# Mutating a minibinder against a bacterial isochorismatase hydrolase

The target was a bacterial isochorismatase hydrolase, possibly a single domain of the full protein. Its site was a largely polar surface of helix, strand and loop, and the binder was a helical miniprotein of 94 residues.

Target sequence: MLQPQECVLVIVDVQGKLATLMHQAEELETRLTTLVKAAELFEIPVVWLEQLPEKLGATSPALAELLTPHYQPIPKAHFSGWHAEPFRQALQQYGRPKVLLAGIETHICVYQTCRDLLDNEYEVHLVTDAVSSRTEANKRLGCEMMTQHGALLTNCESLLFELQAEASGDRFRALLKLIK

Starting binder: SDEERLRRLREKFREAVERARNGGESEANDALGLAQRLAAHIREYFERARERGDEDAARRLEEADRELEREIRGQSPDFRERFRAYLERLRAAR

Here is the predicted structure of the unmutated complex.
């Protein structure tokens, strides 16, 4: 069972116009904002990536507004975030062995980041309703490829209830408000 | 097999520890993180054995911790202290 103190949330490249082109883009944004709010609730640190922000623009405003009080985006030029030294340093600094993985595109940057995380001995939990690609087929393909390489699957609701574990208290009541 | 996976994990752990000795500060920091995660995987192997009712699980885990400690003896005091602190965090989480 996942424990909040074992986890770090990695958000991959949820930028501007590209994010609006994703399969189920509005639902994706809802799930991502839910995850960021939940990370604060459970005291789970976030590592936040942007692909070539000078070309692709900044992270979507709704998500950036939740993140900027505490975090700065880490720019990258490789599809995998692993090749950005600040990304590795942030992960190492938090010292969390389990990565909750979200963002776009499922079959490209998310997939390649997942591969490198697994190769470097992180346990990866792919939040399947918080990832997307421009097509449903590519989203499914990305999830399948990541599973074949050892990623574990979850979604926002299952993950949040697993982290909470107990159906009582102020944290549980706050969690219920995040889920619909 | 589980035994082959454990042997591979131990080999990777030794390689990570050696990389920390040979690298610059950034590379040594990356290698420390890798060693920490590999140690966690090795410990999980024995924790799963305990969950399956292996009566020797506590002894085997203690032996694994001692072996990990031996493997890092040649490292800097900073490396050893940070590695041990990580192991303590893993123990406290159980």
């Amino acid at each position: 069972m996942l424990q909040p103190q074992e986890c770090v949330l990695v958000i991959v490249d949820v930028q501007g116009k590209l994010a609006t082109l994703m399969h189920q883009a509005e639902e994706l944004e809802t799930r991502l904002t839910t995850l960021v709010k939940a990370a604060e609730l459970f005291e789970i640190p976030v590592v936040w990536l942007e692909q070539l922000p000078e070309k692709l623009g900044a992270t979507s405003p709704a998500l950036a507004e939740l993140l900027t009080p505490h975090y700065q985006p880490i720019p990258k030029a490789h599809f995998s975030g692993w090749h950005a030294e600040p990304f590795r340093q942030a992960l190492q600094q938090y010292g969390r062995p389990k990565v909750l993985l979200a963002g776009i595109e499922t079959h490209i940057c998310v997939y390649q980041t997942c591969r490198d995380l697994l190769d470097n001995e992180y346990e990866v939990h792919l939040v399947t309703d918080a990832v997307s690609s421009r097509t449903e087929a590519n989203k499914r393909l990305g999830c399948e490829m990541m599973t074949q390489h050892g990623a574990l699957l979850t979604n926002c609701e299952s993950l949040l209830f697993e982290l909470q574990a107990e159906a009582s208290g102020d944290r549980f009541r706050a969690l219920l408000k995040l889920i619909k | 097999s589980d035994e082959e996976r454990l042997r591979r994990l131990r080999e990777k752990f030794r390689e990570a520890v050696e990389r920390a000795r040979n690298g610059g500060e950034s590379e040594a920091n990356d290698a420390l993180g890798l060693a920490q995660r590999l140690a966690a995987h090795i410990r999980e192997y024995f924790e799963r054995a305990r969950e399956r009712g292996d009566e020797d699980a506590a002894r085997r885990l203690e032996e694994a911790d001692r072996e990990l400690e031996r493997e890092i003896r040649g490292q800097s005091p900073d490396f050893r202290e940070r590695f041990r602190a990580y192991l303590e965090r893993l123990r406290a989480a159980r």

All structures were computer models, and all effects on binding were predicted from them rather than measured.

The starting interface centred on target loop residue E121, which formed a salt bridge with binder K12 on helix 1. Helix 2 supplied the other main contacts. Binder L34, R37, L38 and H41 lay against E121, and H41 hydrogen-bonded to its side chain and backbone. R37 also hydrogen-bonded to target Y122 and the backbone of N120. Nearby, binder S26, D30 and Q36 paired with target E85, R88 and Q92, respectively, while binder E44 sat near the similarly charged target E123. Each variant was made from the best design so far, called the parent, and compared with it.

1. The first variant changed G to L at position 33, Q to P at 36, L to A at 38 and R to E at 84. Computed binding went down sharply, and no reliable complex emerged. In the parent, binder G33 grazed target Q92, Q36 hydrogen-bonded to it, and L38 rested on target E121, while R84 had no lasting contact. Proline lacks the backbone NH that a helix needs and may have distorted helix 2, but its effect could not be separated from the others.

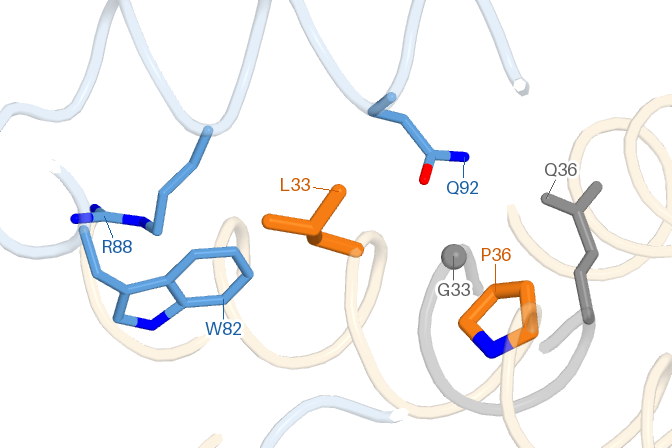
Binder mutations G to L at 33 and Q to P at 36 are shown with target W82, R88 and Q92, with old side chains gray, new ones orange and target residues blue. Here and below, any dashes link polar atoms that lie close in one sampled model; the discussion ignores those that don't recur across predictions.

2. Changing L to R at position 9, S to F at 26, R to M at 37 and L to G at 38 was predicted to impair binding severely. The variant could not be placed with confidence, so any explanation rests on the parent, where binder L9 had no steady partner. Phenylalanine cannot repeat serine's hydrogen bond to target E85, methionine cannot donate to target N120 or Y122, and glycine has no side chain to lay against target E121.

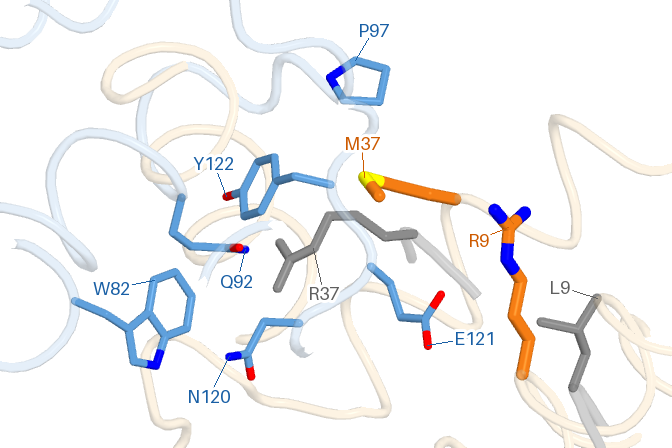
R to M at 37 and L to R at 9 are shown with the variant overlaid on the parent's pose, alongside target residues including N120, E121 and Y122.

3. With R changed to I at position 89, the modelled interaction got much weaker. Binder R89, on helix 4, had only brushed target Y94 and G95, yet its replacement left no dependable binding arrangement. Such light contacts do not explain so large a loss.

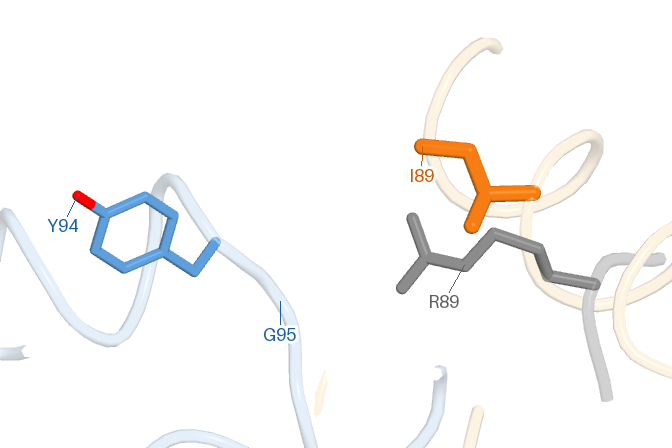
R to I at 89 is shown with target Y94 and G95.

4. Next came Q to L at position 36, and computed binding went down. Glutamine's amide had hydrogen-bonded from helix 2 to target Q92, whereas leucine found no steady partner. A new contact between binder A93 and target Q5 did not make up the difference. The polar Q92 probably suits a neighbour that can share a hydrogen bond.

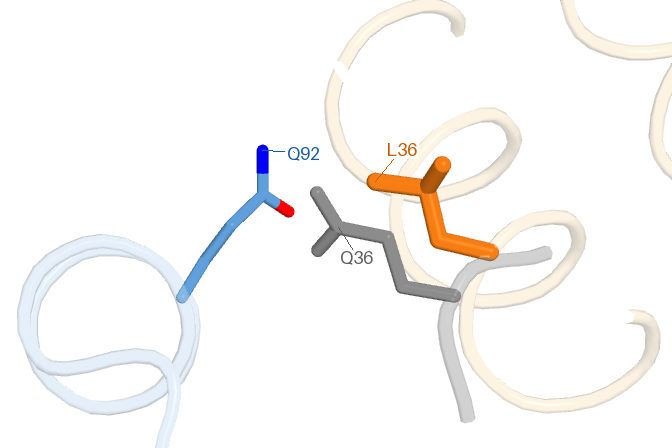
Q to L at 36 is shown with target Q92.

5. The pair S to P at position 26 and R to S at 37 was predicted to impair binding greatly, and it gave no trustworthy complex. Proline removed the hydroxyl that had bonded to target E85. Serine was probably too short to replace an arginine that lay along target E121 and Y122 while bonding to Y122 and the N120 backbone. Either mutation could have been responsible.

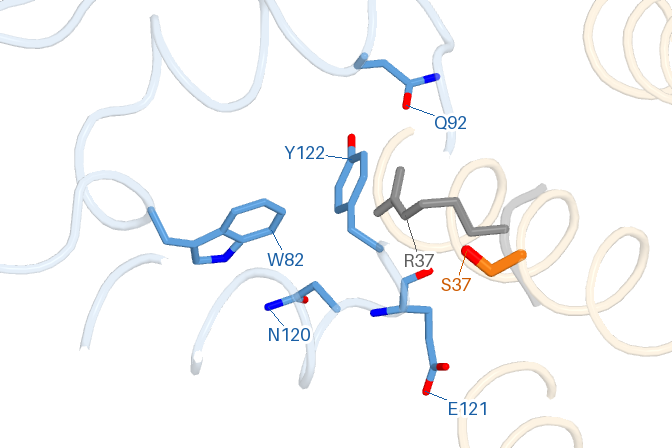
R to S at 37 is shown with the variant overlaid on the parent's pose, near target N120, E121 and Y122.

6. When L became T at position 34, computed binding fell steeply. The leucine had nestled against target N120 and E121, and without it the binder's placement became uncertain. Threonine is shorter and branches close to the backbone, which helices tolerate poorly. Lost reach or a less stable helix 2 could account for the result.

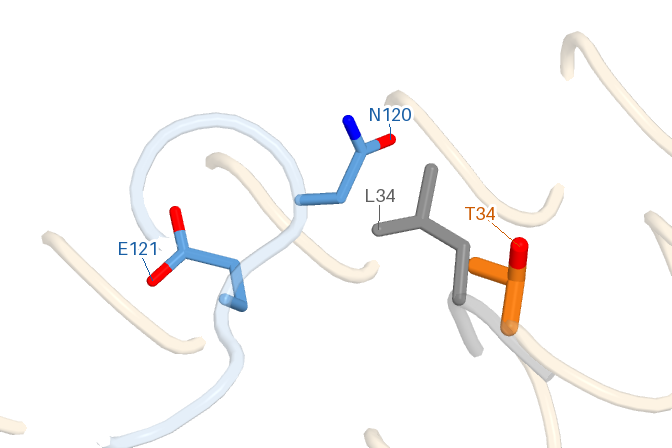
L to T at 34 is shown with target N120 and E121.

7. When A became F at position 40, computed binding rose steeply. Alanine had made no lasting contact from this part of helix 2, but the phenyl ring settled against target E6, P97 and K98. A proline ring and the hydrocarbon portions of glutamate and lysine offer nonpolar surface even in a charged region, and covering it probably explained the gain. The benefit came despite binder E44 now lying near the similarly charged target E6. This variant became the parent.

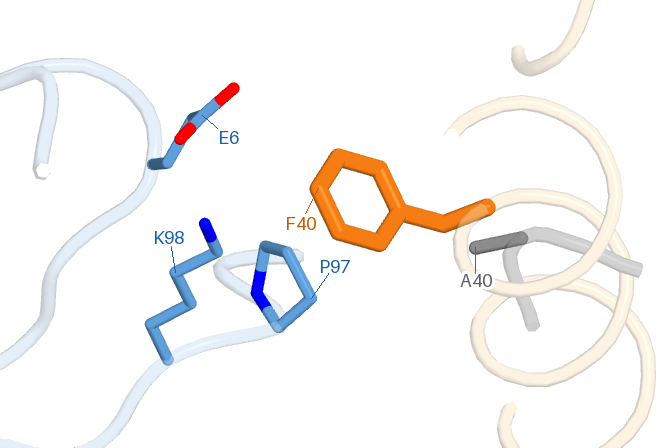
A to F at 40 is shown with target E6, P97 and K98.

8. This variant combined G to Y at position 33, R to H at 37, F to Y at 40 and H to R at 41. The modelled interaction got far weaker, with no convincing placement on the target. These helix 2 mutations added bulk where the parent faced target Q92, shortened the side chain reaching target N120 and Y122, and altered the residues beside target P97 and E121. No single cause could be identified.

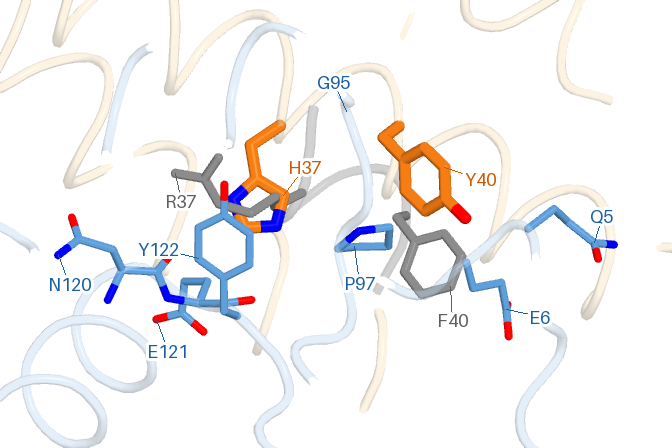
R to H at 37 and F to Y at 40 are shown with target residues including E6, P97, N120, E121 and Y122.

9. Mutating E to R at both positions 4 and 15 was predicted to improve binding. Neither helix 1 position touched the target steadily before or after, so direct contacts do not explain the gain. The binder became more positive, which may have helped at a distance near acidic target residues such as E121 and E123. Both mutations were carried forward with F40.

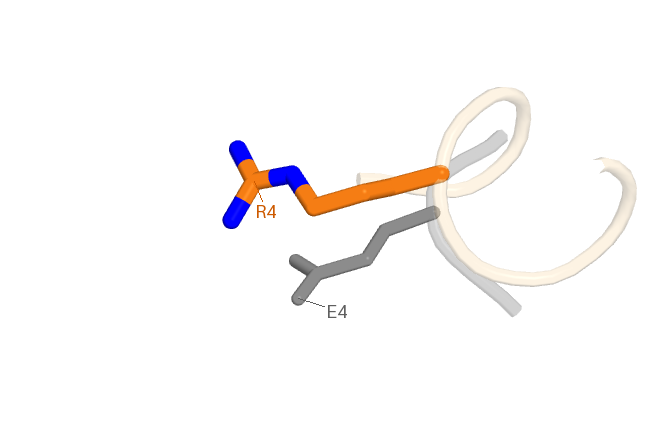
E to R at 4 is shown, with no target residue near enough to be drawn.

10. Changing D to E at position 30 and L to Y at 32 sent computed binding far down and left no reliable model of the complex. Binder D30 had formed a salt bridge with target R88, while L32 had skimmed target Q92. Glutamate keeps the charge, but its extra length may have misaligned the bridge. Alternatively, the larger tyrosine may have crowded its neighbours.

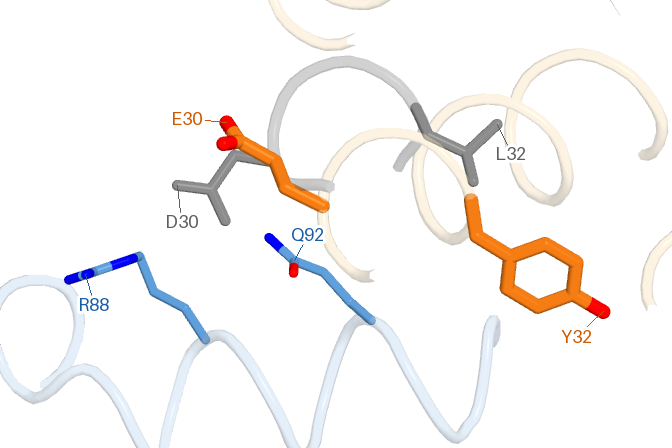
D to E at 30 and L to Y at 32 are shown with target R88 and Q92.

11. The mutations R to V at position 37, L to R at 38, F to Y at 40 and R to T at 89 made the modelled interaction much weaker. Binder V37 still touched target E121 and Y122 but lacked arginine's hydrogen bonds, and Y40 retained only target P97. Binder R38 and T89 had no steady partners, L34 lost its packing, and E44 lost a salt bridge to target K98 that was present in the parent. Meanwhile, binder R5, R8 and L9 gathered around target E121, suggesting a shift toward helix 1 that did not repay the losses on helix 2.

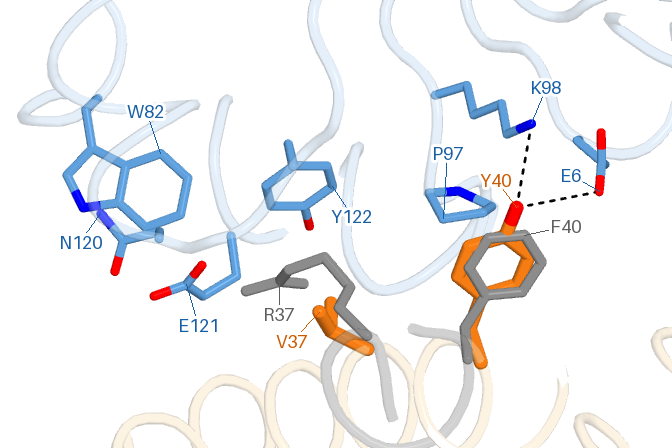
R to V at 37 and F to Y at 40 are shown with target residues including P97, K98, E121 and Y122.

12. On its own, H to R at position 41 was predicted to impair binding strongly. Arginine kept histidine's hydrogen bond to the backbone of target E121 but formed no salt bridge. Binder K12 lost its own bridge to E121, and L34 came away from target N120 and E121. New packing by binder L9, S26 and L32 did not compensate. In this setting, the longer side chain seems to have unsettled the residues around E121.

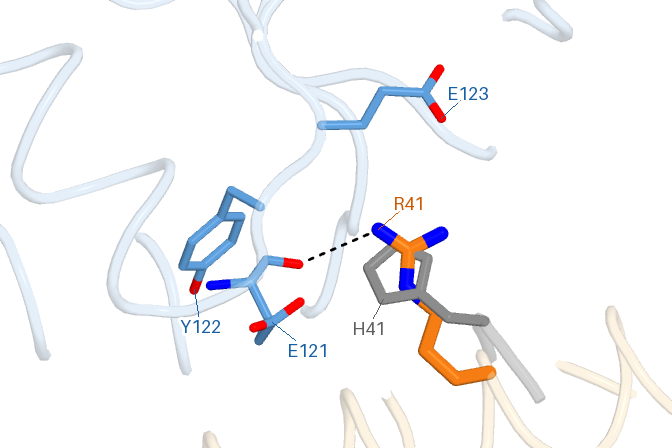
H to R at 41 is shown with target E121, Y122 and E123.

13. With F to S at position 40 and R to A at 50, computed binding dropped a long way. The small, polar serine only grazed target P97, where the ring had covered E6, P97 and K98. Binder H41 gained packing against target E121, and position 50 had no steady contact in either form. Losing the ring was the likelier cause, although a positive charge was also removed.

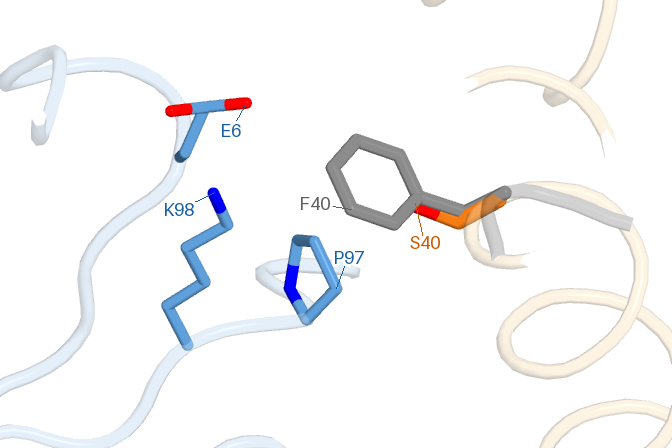
F to S at 40 is shown with target E6, P97 and K98.

14. The next variant paired L to F at position 34 with F to V at 40, and the modelled interaction weakened greatly. Binder F34 still lay against target N120 and E121, but V40 lost touch with the patch around target P97. Binder H41 gained contacts with target E121, while binder R89 came near the similarly charged target R96. The uncovered patch offers a plausible explanation, though F34 was never tested alone.

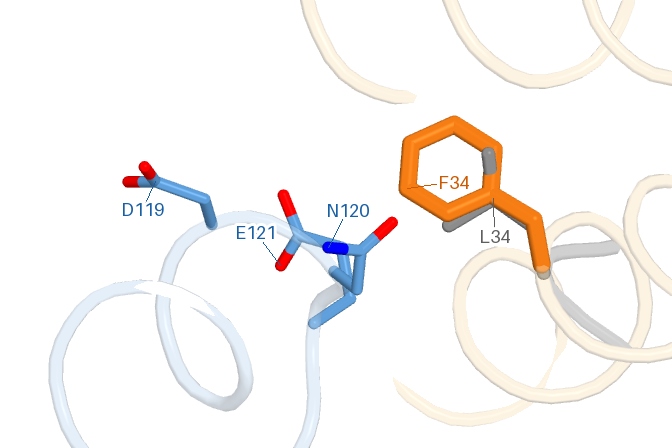
L to F at 34 is shown with target D119, N120 and E121.

15. Together, G to D at position 24, L to K at 34, H to R at 41 and R to L at 50 made the modelled interaction stronger. Binder K34 preserved the packing on target N120 and E121, probably because lysine has a long hydrocarbon stem that threonine lacks. R41 now formed a salt bridge with E121, unlike in variant 12, so its effect apparently depended on the accompanying mutations. Binder D24, in a loop, and L50 made no steady contacts. Elsewhere, binder R37 and L90 gained packing on target P97, although binder S26 lost its bond to target E85 and binder R48 approached the positive target K98. No mutation could take sole credit, and all four passed into the new parent.

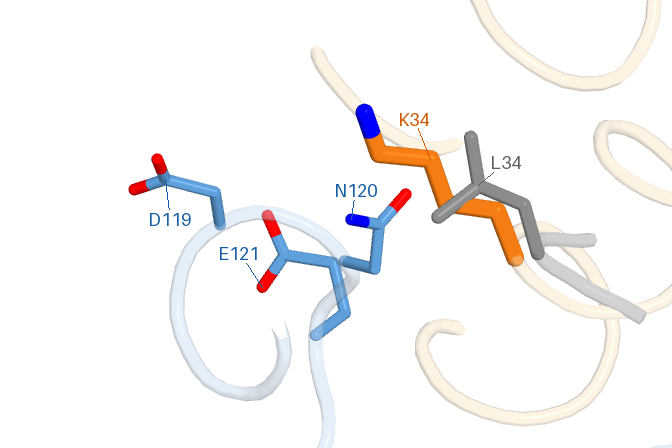
L to K at 34 is shown with target D119, N120 and E121.

16. Changing G to S at position 33 and F to N at 40 was predicted to impair binding severely. Binder S33 touched and hydrogen-bonded to target Q92, but Q36 lost its bond to the same residue. Binder N40 merely brushed target P97, and R37 lost its packing there. A new bond from binder K34 to the backbone of target D119 was not enough, suggesting that polar additions did not replace the ring's coverage.

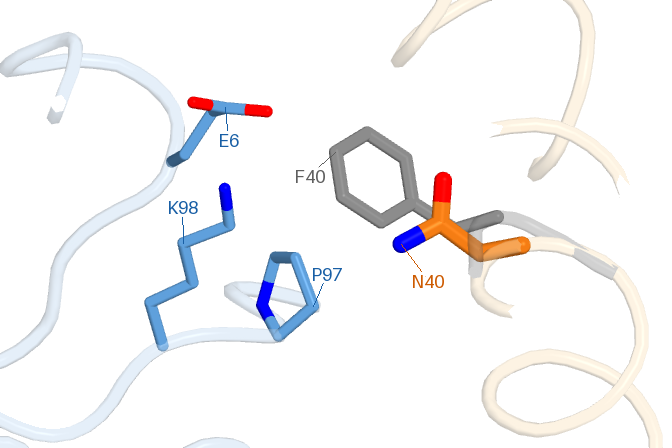
F to N at 40 is shown with target E6, P97 and K98.

17. This variant carried Q to R at position 36, F to M at 40, R to E at 89 and A to L at 93. Computed binding went down sharply. Binder M40 reached target P97 and K98 but not E6, and R36 lost the bond to target Q92, although the backbone of binder N29 gained one. Helix 4 also loosened. Binder E89 lacked the bond that R89 had by then made to the target G95 backbone, L93 touched target Q5 without alanine's backbone hydrogen bond, and Y86 and L90 left target G95 and P97. The losses were too widespread to assign to one mutation.

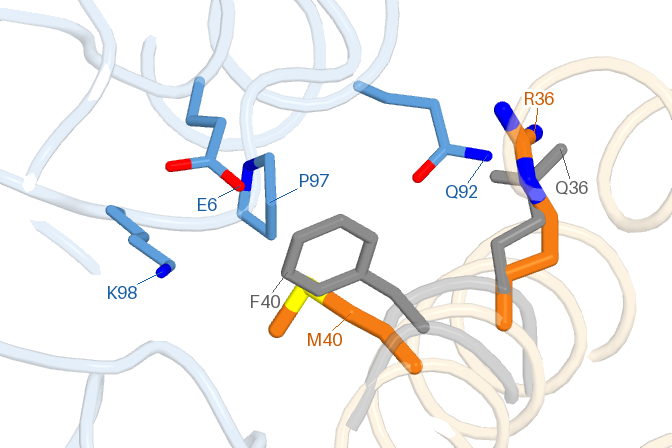
F to M at 40 and Q to R at 36 are shown with target E6, Q92, P97 and K98.

18. With N to H at position 29 and F to V at 40, the modelled interaction got weaker. Binder H29 rested against target Q92, which asparagine had only skimmed, but Q36 lost its hydrogen bond there. Binder Y86 gained a bond to the target G95 backbone, and R48 moved clear of target K98. However, V40 scarcely reached target P97, and the missing ring probably outweighed those gains.

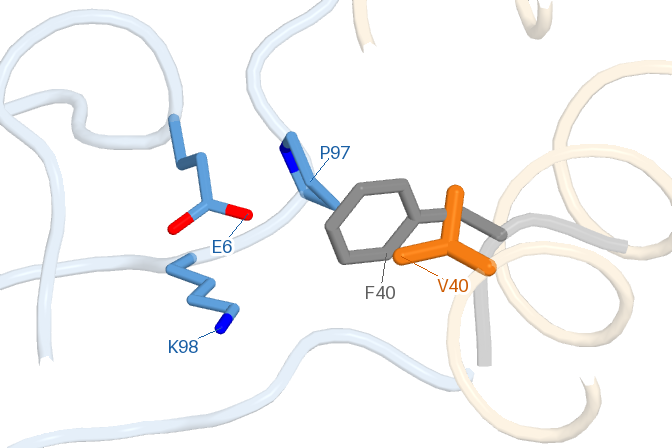
F to V at 40 is shown with target E6, P97 and K98.

The best design overall was variant 15, whose complex was modelled with confidence and whose predicted binding was far stronger than the starting binder's. It carried E to R at positions 4 and 15, G to D at 24, L to K at 34, A to F at 40, H to R at 41 and R to L at 50.

Final binder: SDERRLRRLREKFRRAVERARNGDESEANDALGKAQRLAFRIREYFERALERGDEDAARRLEEADRELEREIRGQSPDFRERFRAYLERLRAAR

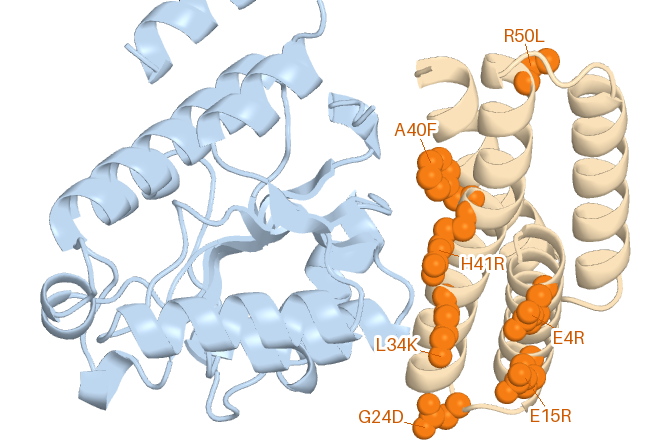
The whole final complex is shown with the target pale blue, the binder pale orange and the side chains that differ from the start as orange spheres.

For this target, the predictions favor a binder that both surrounds E121 and covers the patch formed by E6, P97 and K98. The clearest preference is for phenylalanine at binder position 40, over that patch. Every variant replacing it fared worse, even with tyrosine or methionine, though each carried other mutations. Around target E121, the favored binder has lysine at 12 for a salt bridge, a side chain with reach such as leucine or lysine at 34, arginine at 37 for packing and hydrogen bonds, and leucine at 38. Arginine at 41 was favored only in the combination that included K34.

At the edges, the predictions favor binder Q36 as the partner for target Q92, and binder Y86, R89, L90 and A93 on helix 4 against target G95, P97 and Q5. Added positive charge on helix 1 may also help. They argue against small side chains at 37 or 40, threonine at 34, leucine at 36, isoleucine at 89 and, less certainly, proline in helix 2.